User: The target is the flavin-binding protein dodecin: MSDHVYKQIELTGSSTQSIQHAIENAIEKASRTLRNLHWFEVTDTRGHIESGKVIHWQVSLKVGLRIED
The starting binder is a nanobody: QVQLQESGGGLVAAGGSLRLSCAASGNTSSIKVTGWYRQAPGKERELVASILSIGFKYYADSVKGRFTISRDNAKNTVYLAMASLKPEDTAVYYCAANTKSLRIPFNGDEDDYDYWGQGTQVTVSS

The predicted pose of the binder on its target:
Amino acid sequence: MSDHVYKQIELTGSSTQSIQHAIENAIEKASRTLRNLHWFEVTDTRGHIESGKVIHWQVSLKVGLRIED
Amino acid sequence: QVQLQESGGGLVAAGGSLRLSCAASGNTSSIKVTGWYRQAPGKERELVASILSIGFKYYADSVKGRFTISRDNAKNTVYLAMASLKPEDTAVYYCAANTKSLRIPFNGDEDDYDYWGQGTQVTVSS
């Protein structure tokens, strides 16, 4: 059994559609250039309002990347 | 401080459907993530689906497109709707809750979940 070490990065995902898409967009884009994404944690959710409507969502994440032994 | 009770398991023919329920009681406002795990005989427990209190839904690849997780906040109940069931879905299904953080471990790490239900058996006949 070995203990794992994680490198953490912070991202903010955004979407005009939903919190779901905002998170998925962030993870998908991170996965294009980063390897070993093992977990994420939502740290904040925000909505941008114009004219009484939420025009897009922002979600801040910590993402854990496992450092390989 | 949080109690979870699963229901809705049973025997179903391959291709059939079931809906599992995870009713929460106690300090339910503290729940940040509810997850469904399953354990087949001789196998490790694996994450099936999760729903964050903010509405984000995660599915394991093996069930994506067939299972749907949802939440009824008024009833403090999380559902797992299972369709197109296969014999490989046969397992004891467990509901689990994380009250600490809005975190999903893609590897299904169980240490994030501090409350667990007793489990409900799902058996899919061929």
Where do they meet?

Advisor: The binder's CDR3 runs along target residues Leu37 to Val42, pairing backbones with a strand. Its CDR2 meets the same stretch and a helix carrying Ile19, Gln20 and Ile23. Numbering is sequential along each chain, not by an antibody scheme. All structures and binding changes here are computational predictions, not observations.

User: Suppose the binder carries Leu52→Phe and Leu102→Ile. Does it become a poorer binder?

Advisor: Yes, a far poorer one is predicted, so the starting design remains the running best. Leu52 grazes target Val42, while Leu102 rests against it and shares a backbone hydrogen bond. The variant has no reliable placement, so crowding there is only a guess.

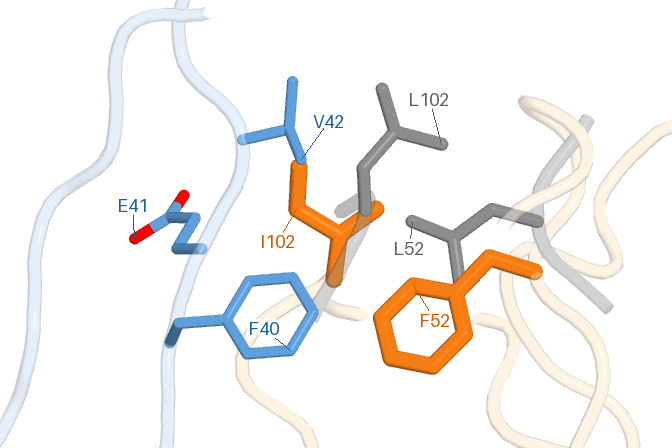
Leu52→Phe and Leu102→Ile near target Phe40, Glu41 and Val42, with old side chains gray, new ones orange and target residues blue. Only one of the repeated predictions is pictured each time, with dashes for its possible hydrogen bonds; a bond that most other predictions lack is treated as absent in the text.

User: Would Leu102→Met with Ile104→Met be a step backward?

Advisor: No, a predicted step forward, and this becomes the running best. The methionines keep the backbone bonds and side-chain contacts with target Val42 and Phe40 respectively, and binder Leu52 now meets Phe40. Flexible side chains may settle better here, though neither substitution is isolated.

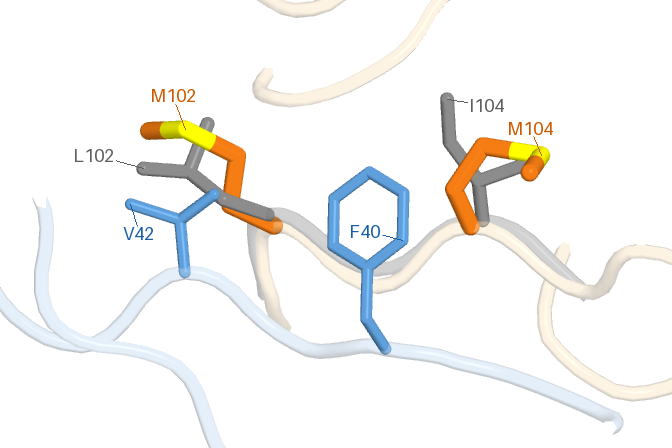
Leu102→Met and Ile104→Met beside target Phe40 and Val42.

User: Do Gly55→Val and Phe56→Leu compromise recognition?

Advisor: Yes, severely in the prediction, with no trustworthy pose. Gly55 skims target Gln20, and Phe56 lies against Gln20, Ile23, Glu24 and Phe40. Leucine may be too small to bridge helix and strand, or valine may strain the loop.

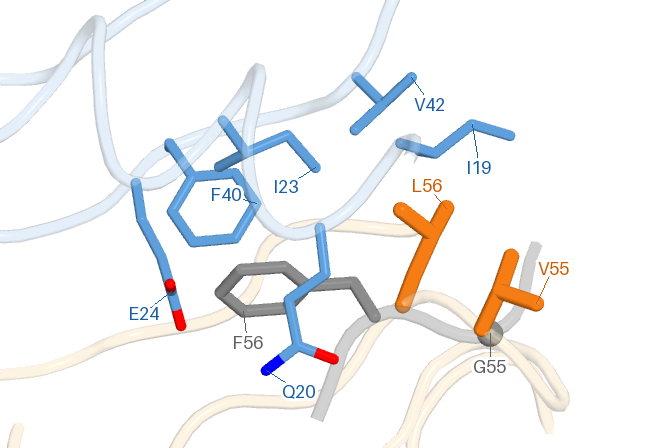
Gly55→Val and Phe56→Leu near target Gln20, Ile23, Glu24 and Phe40.

User: Good or bad for binding: Lys57→Thr with Pro105→Phe?

Advisor: Neither, as predicted, so the running best stays. Threonine keeps the hydrogen bond to target Gln20, which uses the binder's backbone. Phe105 leans on target Trp39, which proline only brushes, but without a net gain.

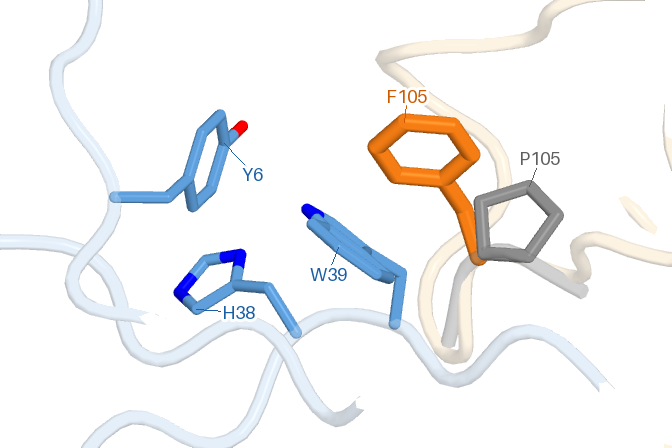
Pro105→Phe beside target Tyr6, His38 and Trp39.

User: Would you expect Gly55→Glu and Asn107→Asp to destabilise the complex?

Advisor: Yes, it is likely destabilised. Position 55 still only skims target Gln20. Asp107 brushes target His38, as asparagine does, and also Tyr6, while binder Phe106 loses target Leu37. The new negative charges seem to find no good partner.

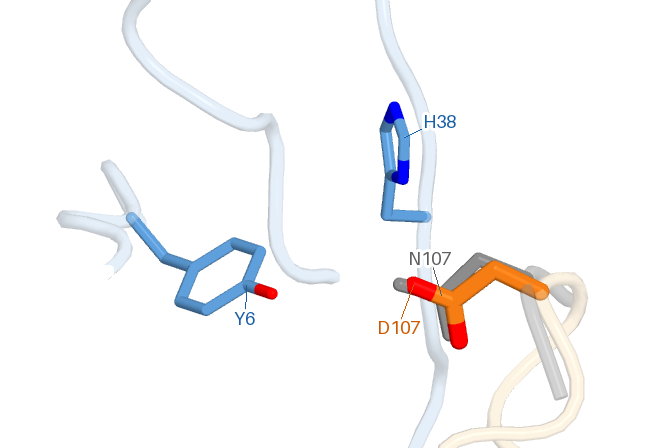
Asn107→Asp near target Tyr6 and His38.

User: Do Met104→Val and Asn107→Ala make the binder stickier?

Advisor: No, it is predicted to be less sticky. Val104 keeps its backbone bond and contact with target Phe40, and position 107 still grazes His38, but binder Leu52 loses Phe40. Valine may leave this hydrophobic cluster underfilled.

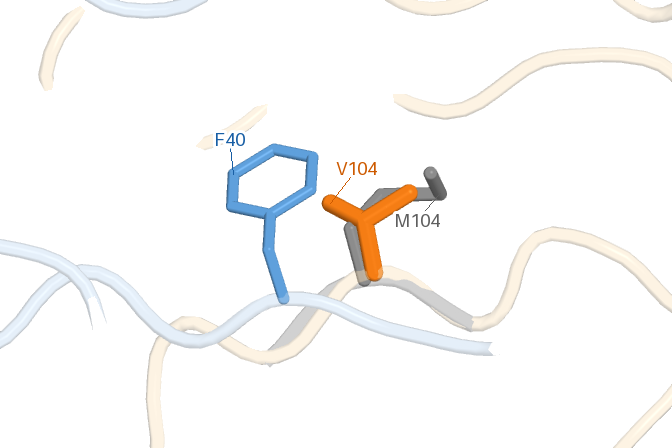
Met104→Val against target Phe40.

User: Suppose Leu52→Trp and Met102→Ile are present. Is the binder poorer?

Advisor: Yes, much poorer in the model, which cannot place it with confidence. Leu52 sits against target Phe40 and Met102 against Val42. As in the first variant, an aromatic at 52 accompanies isoleucine at 102, so either could be responsible.

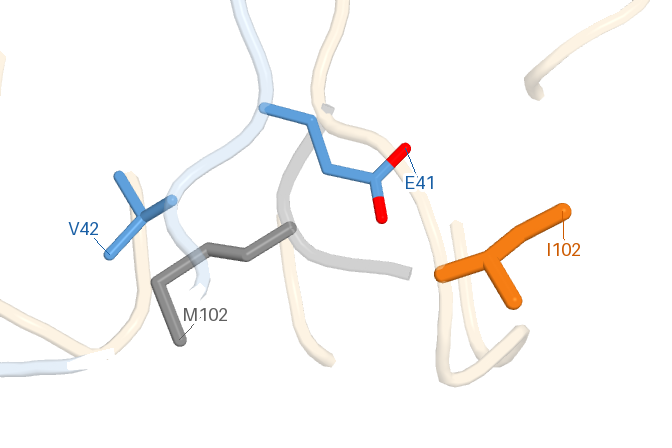
Met102→Ile near target Glu41 and Val42, with the variant laid onto the earlier design's pose.

User: Would Leu52→Ile with Ile54→Gln be a step backward?

Advisor: Yes, predicted binding worsens sharply, and the pose is uncertain. Leu52 touches target Phe40, while Ile54 covers Ile19, Val42 and Thr45. Polar glutamine may suit that largely greasy patch badly, though the changed branching at 52 could also matter.

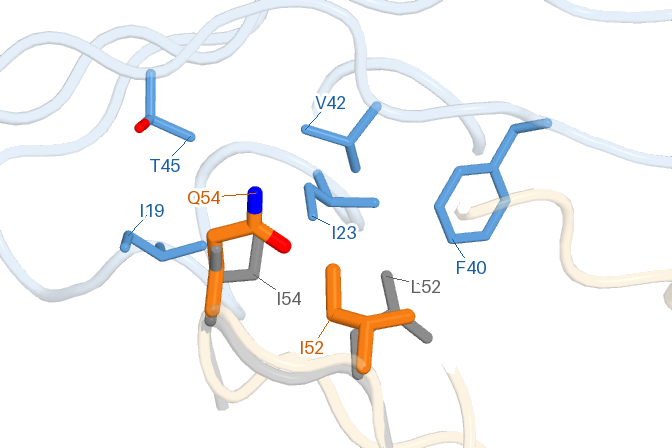
Leu52→Ile and Ile54→Gln near target Ile19, Phe40, Val42 and Thr45.

User: Do Met102→Trp and Phe106→Ile compromise recognition?

Advisor: Yes, predicted recognition suffers greatly, and no dependable pose emerges. Phe106 contacts target Ile27 and Leu37 through Phe40, with a backbone bond to His38. Isoleucine may not fill that space, and tryptophan may be too bulky beside target Val42.

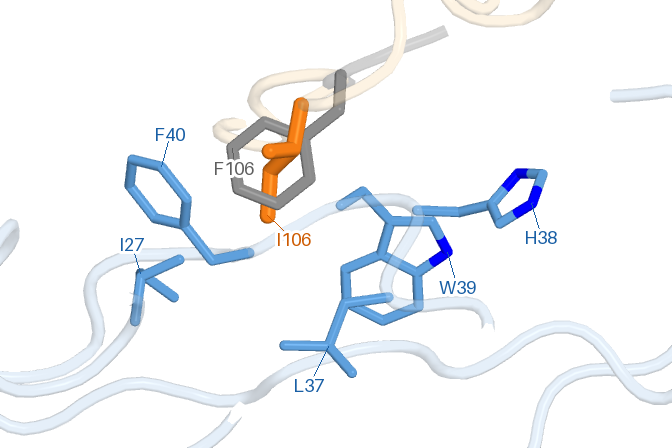
Phe106→Ile among target Ile27, Leu37, His38, Trp39 and Phe40.

User: Good or bad for binding: Met104→Tyr with Phe106→Met?

Advisor: Very bad, by prediction. Both positions keep their target partners and backbone bonds, and only binder Leu52's contact with target Phe40 disappears. That hardly explains so large a drop, though tyrosine's bulk or the missing ring at 106 may spoil the fit.

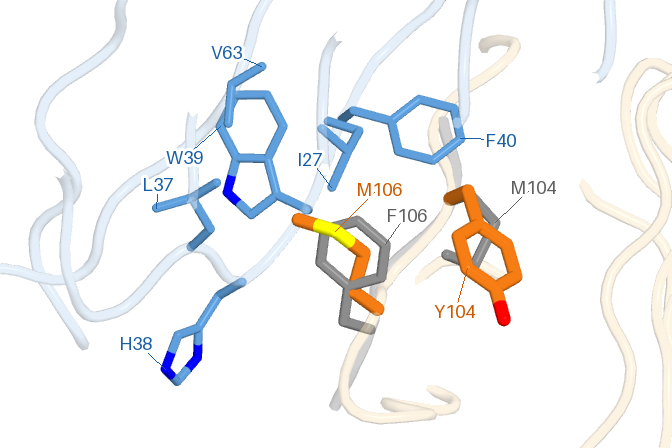
Met104→Tyr and Phe106→Met near target Ile27, Leu37, Trp39 and Phe40.

User: Would you expect Met104→Ile and Pro105→Phe to destabilise the complex?

Advisor: No, it is likely stabilised, making this the running best. The restored Ile104 keeps its backbone bond and contact with target Phe40, and Phe105 turns a glancing touch on Trp39 into aromatic packing. Phe105 brings no net gain alongside Thr57 and Met104, so its value may depend on context.

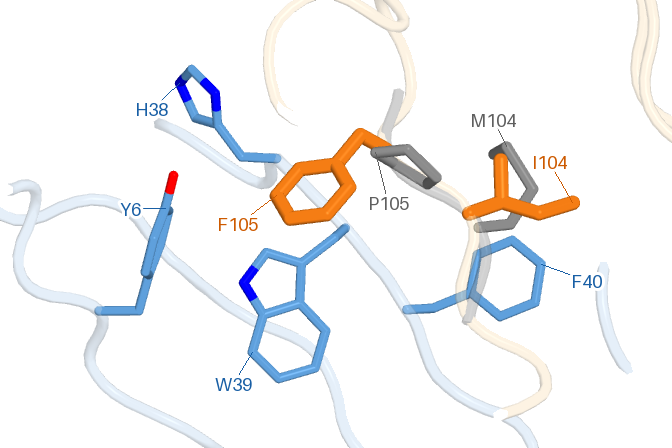
Met104→Ile and Pro105→Phe beside target His38, Trp39 and Phe40.

User: Do Ile104→Val and Asp111→Trp make the binder stickier?

Advisor: No, less sticky in the model. Trp111 makes fuller contact with target Met1 than aspartate does, and Val104 retains its interactions with Phe40. The contacts do not explain the decline, but both valine variants fare worse, suggesting it is too small for 104.

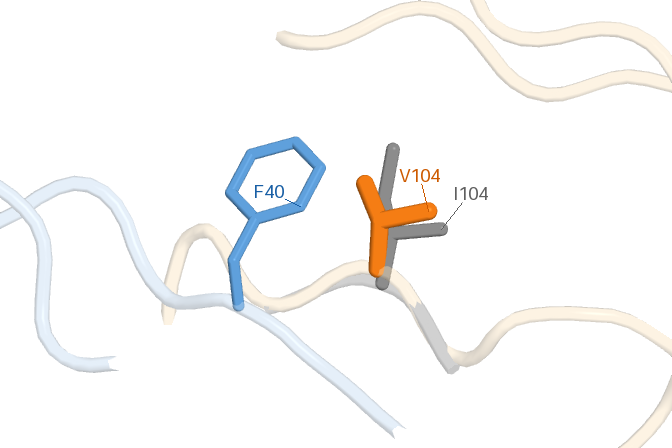
Ile104→Val against target Phe40.

User: Suppose Lys57→Thr and Asp112→Phe are present. Is the binder poorer?

Advisor: No, it is predicted to be better, and becomes the running best. Thr57 preserves the backbone bond to target Gln20, and neither residue at 112 steadily touches the target. The contacts leave the gain unexplained; an effect on the shape of CDR3 is possible.

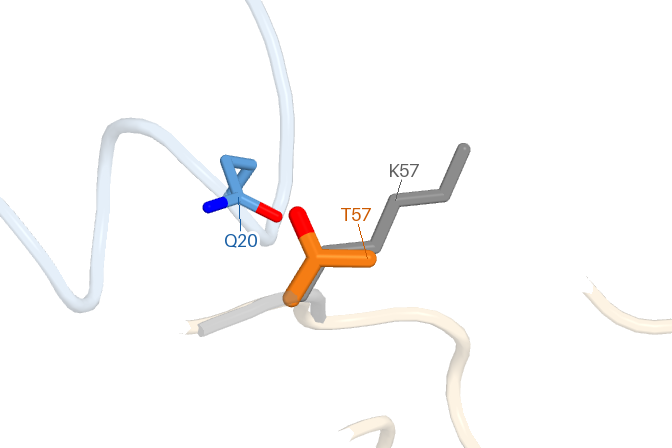
Lys57→Thr beside target Gln20.

User: Would Arg103→Leu with Asp109→Ile be a step backward?

Advisor: Yes, modelled binding worsens. Leu103 still touches target Trp39 and Glu41 but cannot form arginine's salt bridge to Glu41, a plausible cost. Position 109 loses its faint touch on target Met1. Binder Phe105 gains Tyr6 and Asn107 gains hydrogen bonds to Leu37 and His38, while Leu52 loses Phe40 and Phe106 loses Ile27.

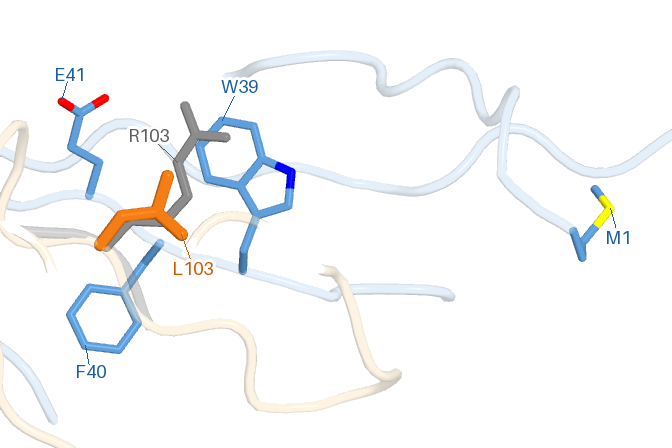
Arg103→Leu near target Trp39 and Glu41.

User: Do Leu52→Ala and Phe105→Tyr compromise recognition?

Advisor: Yes, heavily, according to the prediction. Tyr105 keeps the contact with target Trp39, but Ala52 no longer reaches Phe40, and binder Phe56 loses target Glu24. A gap at 52 seems the likelier cause, though the added hydroxyl is not tested alone.

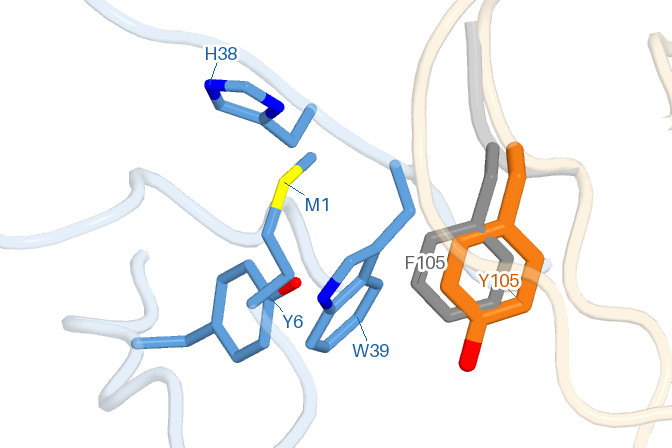
Phe105→Tyr near target Tyr6, His38 and Trp39.

User: Good or bad for binding: Gly55→Asn with Ile104→Pro?

Advisor: Very bad in the model, with no convincing placement. Ile104 shares a backbone hydrogen bond with target Phe40, and proline, lacking an amide hydrogen, may break that pairing. Replacing Gly55 beside target Gln20 could also contribute.

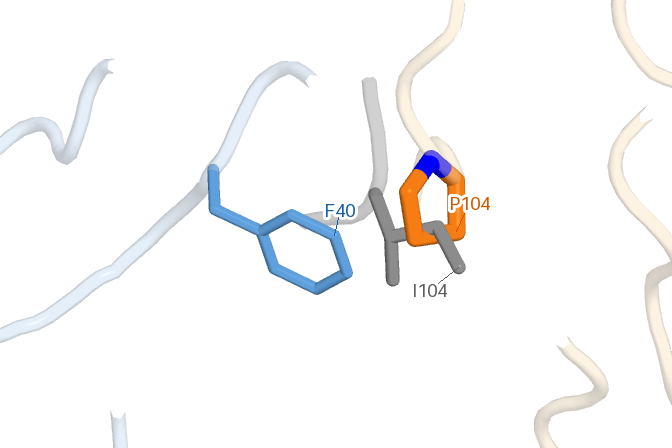
Ile104→Pro beside target Phe40.

User: Would you expect Asp109→Glu and Phe112→Thr to destabilise the complex?

Advisor: Yes, it is likely destabilised. Position 109 trades a faint touch on target Met1 for one on His38, and 112 still has no steady target contact. Binder Leu52 loses target Phe40, hinting at an indirect shift in the fit.

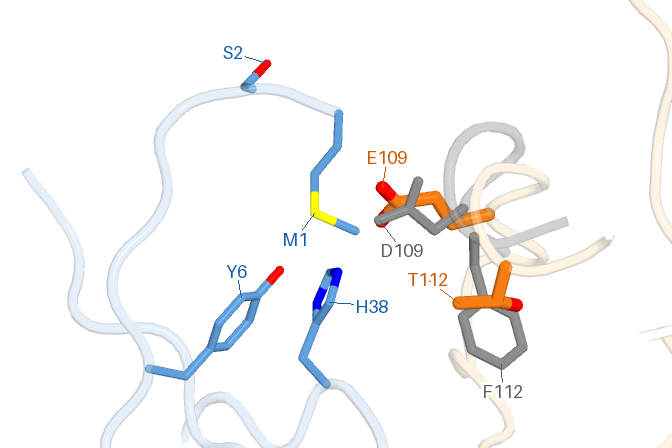
Asp109→Glu and Phe112→Thr, with target Met1, Ser2, Tyr6 and His38.

User: Do Thr57→Arg and Ile104→Pro make the binder stickier?

Advisor: No, far less sticky by prediction, and the pose is unresolved. Arginine could in principle keep Thr57's backbone bond to target Gln20. Proline at 104 again accompanies a large loss, which points to disrupted pairing with target Phe40.

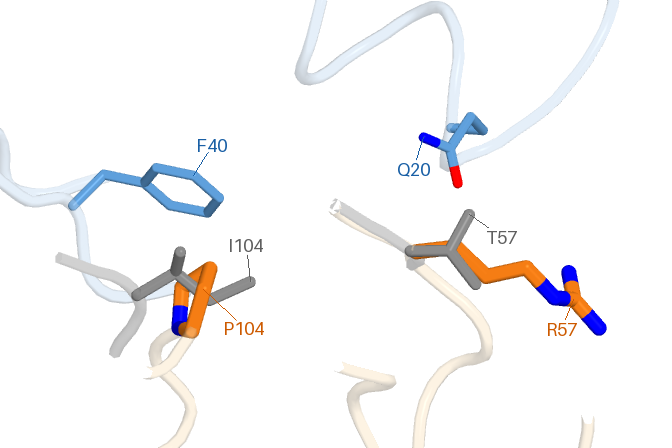
Thr57→Arg and Ile104→Pro near target Gln20 and Phe40.

User: Suppose Ser101→Asn and Asp111→Pro are present. Is the binder poorer?

Advisor: Yes, a poorer one is predicted. Asn101 touches target Glu41 as serine does, but Pro111 loses aspartate's contact with Met1. Binder Leu52 moves from target Phe40 to Val42, and Phe106 loses Ile27. Asn107 gains hydrogen bonds to target Leu37 and His38, apparently too little compensation.

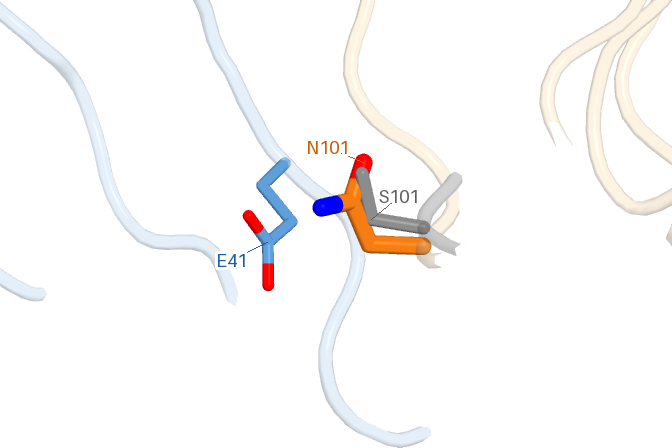
Ser101→Asn beside target Glu41.

User: Which design comes out best overall?

Advisor: The one carrying Lys57→Thr, Leu102→Met, Pro105→Phe and Asp112→Phe, with Ile104 as at the start. It has a confidently modelled interface and is predicted to bind far better than the starting nanobody: QVQLQESGGGLVAAGGSLRLSCAASGNTSSIKVTGWYRQAPGKERELVASILSIGFTYYADSVKGRFTISRDNAKNTVYLAMASLKPEDTAVYYCAANTKSMRIFFNGDEDFYDYWGQGTQVTVSS

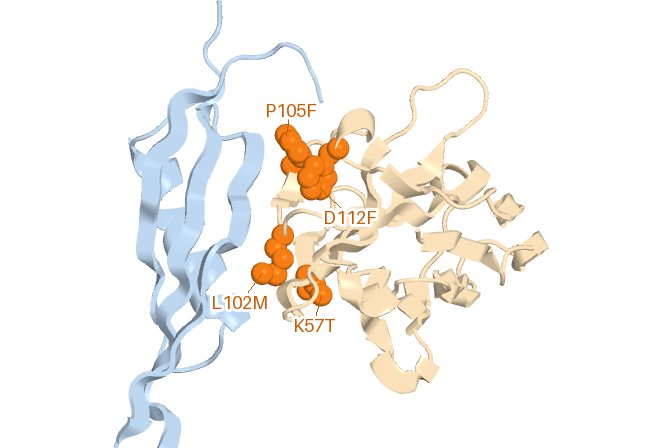
The whole final complex, with the target pale blue, the binder pale orange and side chains that differ from the start as orange spheres.

User: What does this target want from a binder?

Advisor: The predictions favor a CDR3 whose positions 102, 104 and 106 pair backbones with target Val42, Phe40 and His38. Their preferred side chains are flexible methionine at 102, isoleucine or methionine at 104, and phenylalanine at 106, reaching target Ile27. Between them, Arg103 supplies a positive charge for target Glu41, and Phe105 a ring for Trp39.

In CDR2, they favor hydrophobic Leu52, Ile54 and Phe56 over target Phe40, Val42 and the helix, with glycine at 55 and a backbone bond from 57 to Gln20. At the margins, the best design has Ser101 by target Glu41, Asp111 by Met1, and Phe112 without steady target contact.

They disfavor proline, valine or tyrosine at 104, isoleucine or tryptophan at 102, losing the rings at 56 and 106 or the charge at 103, and replacing Leu52, Ile54 or Gly55. Because substitutions come in pairs, each preference is an inference.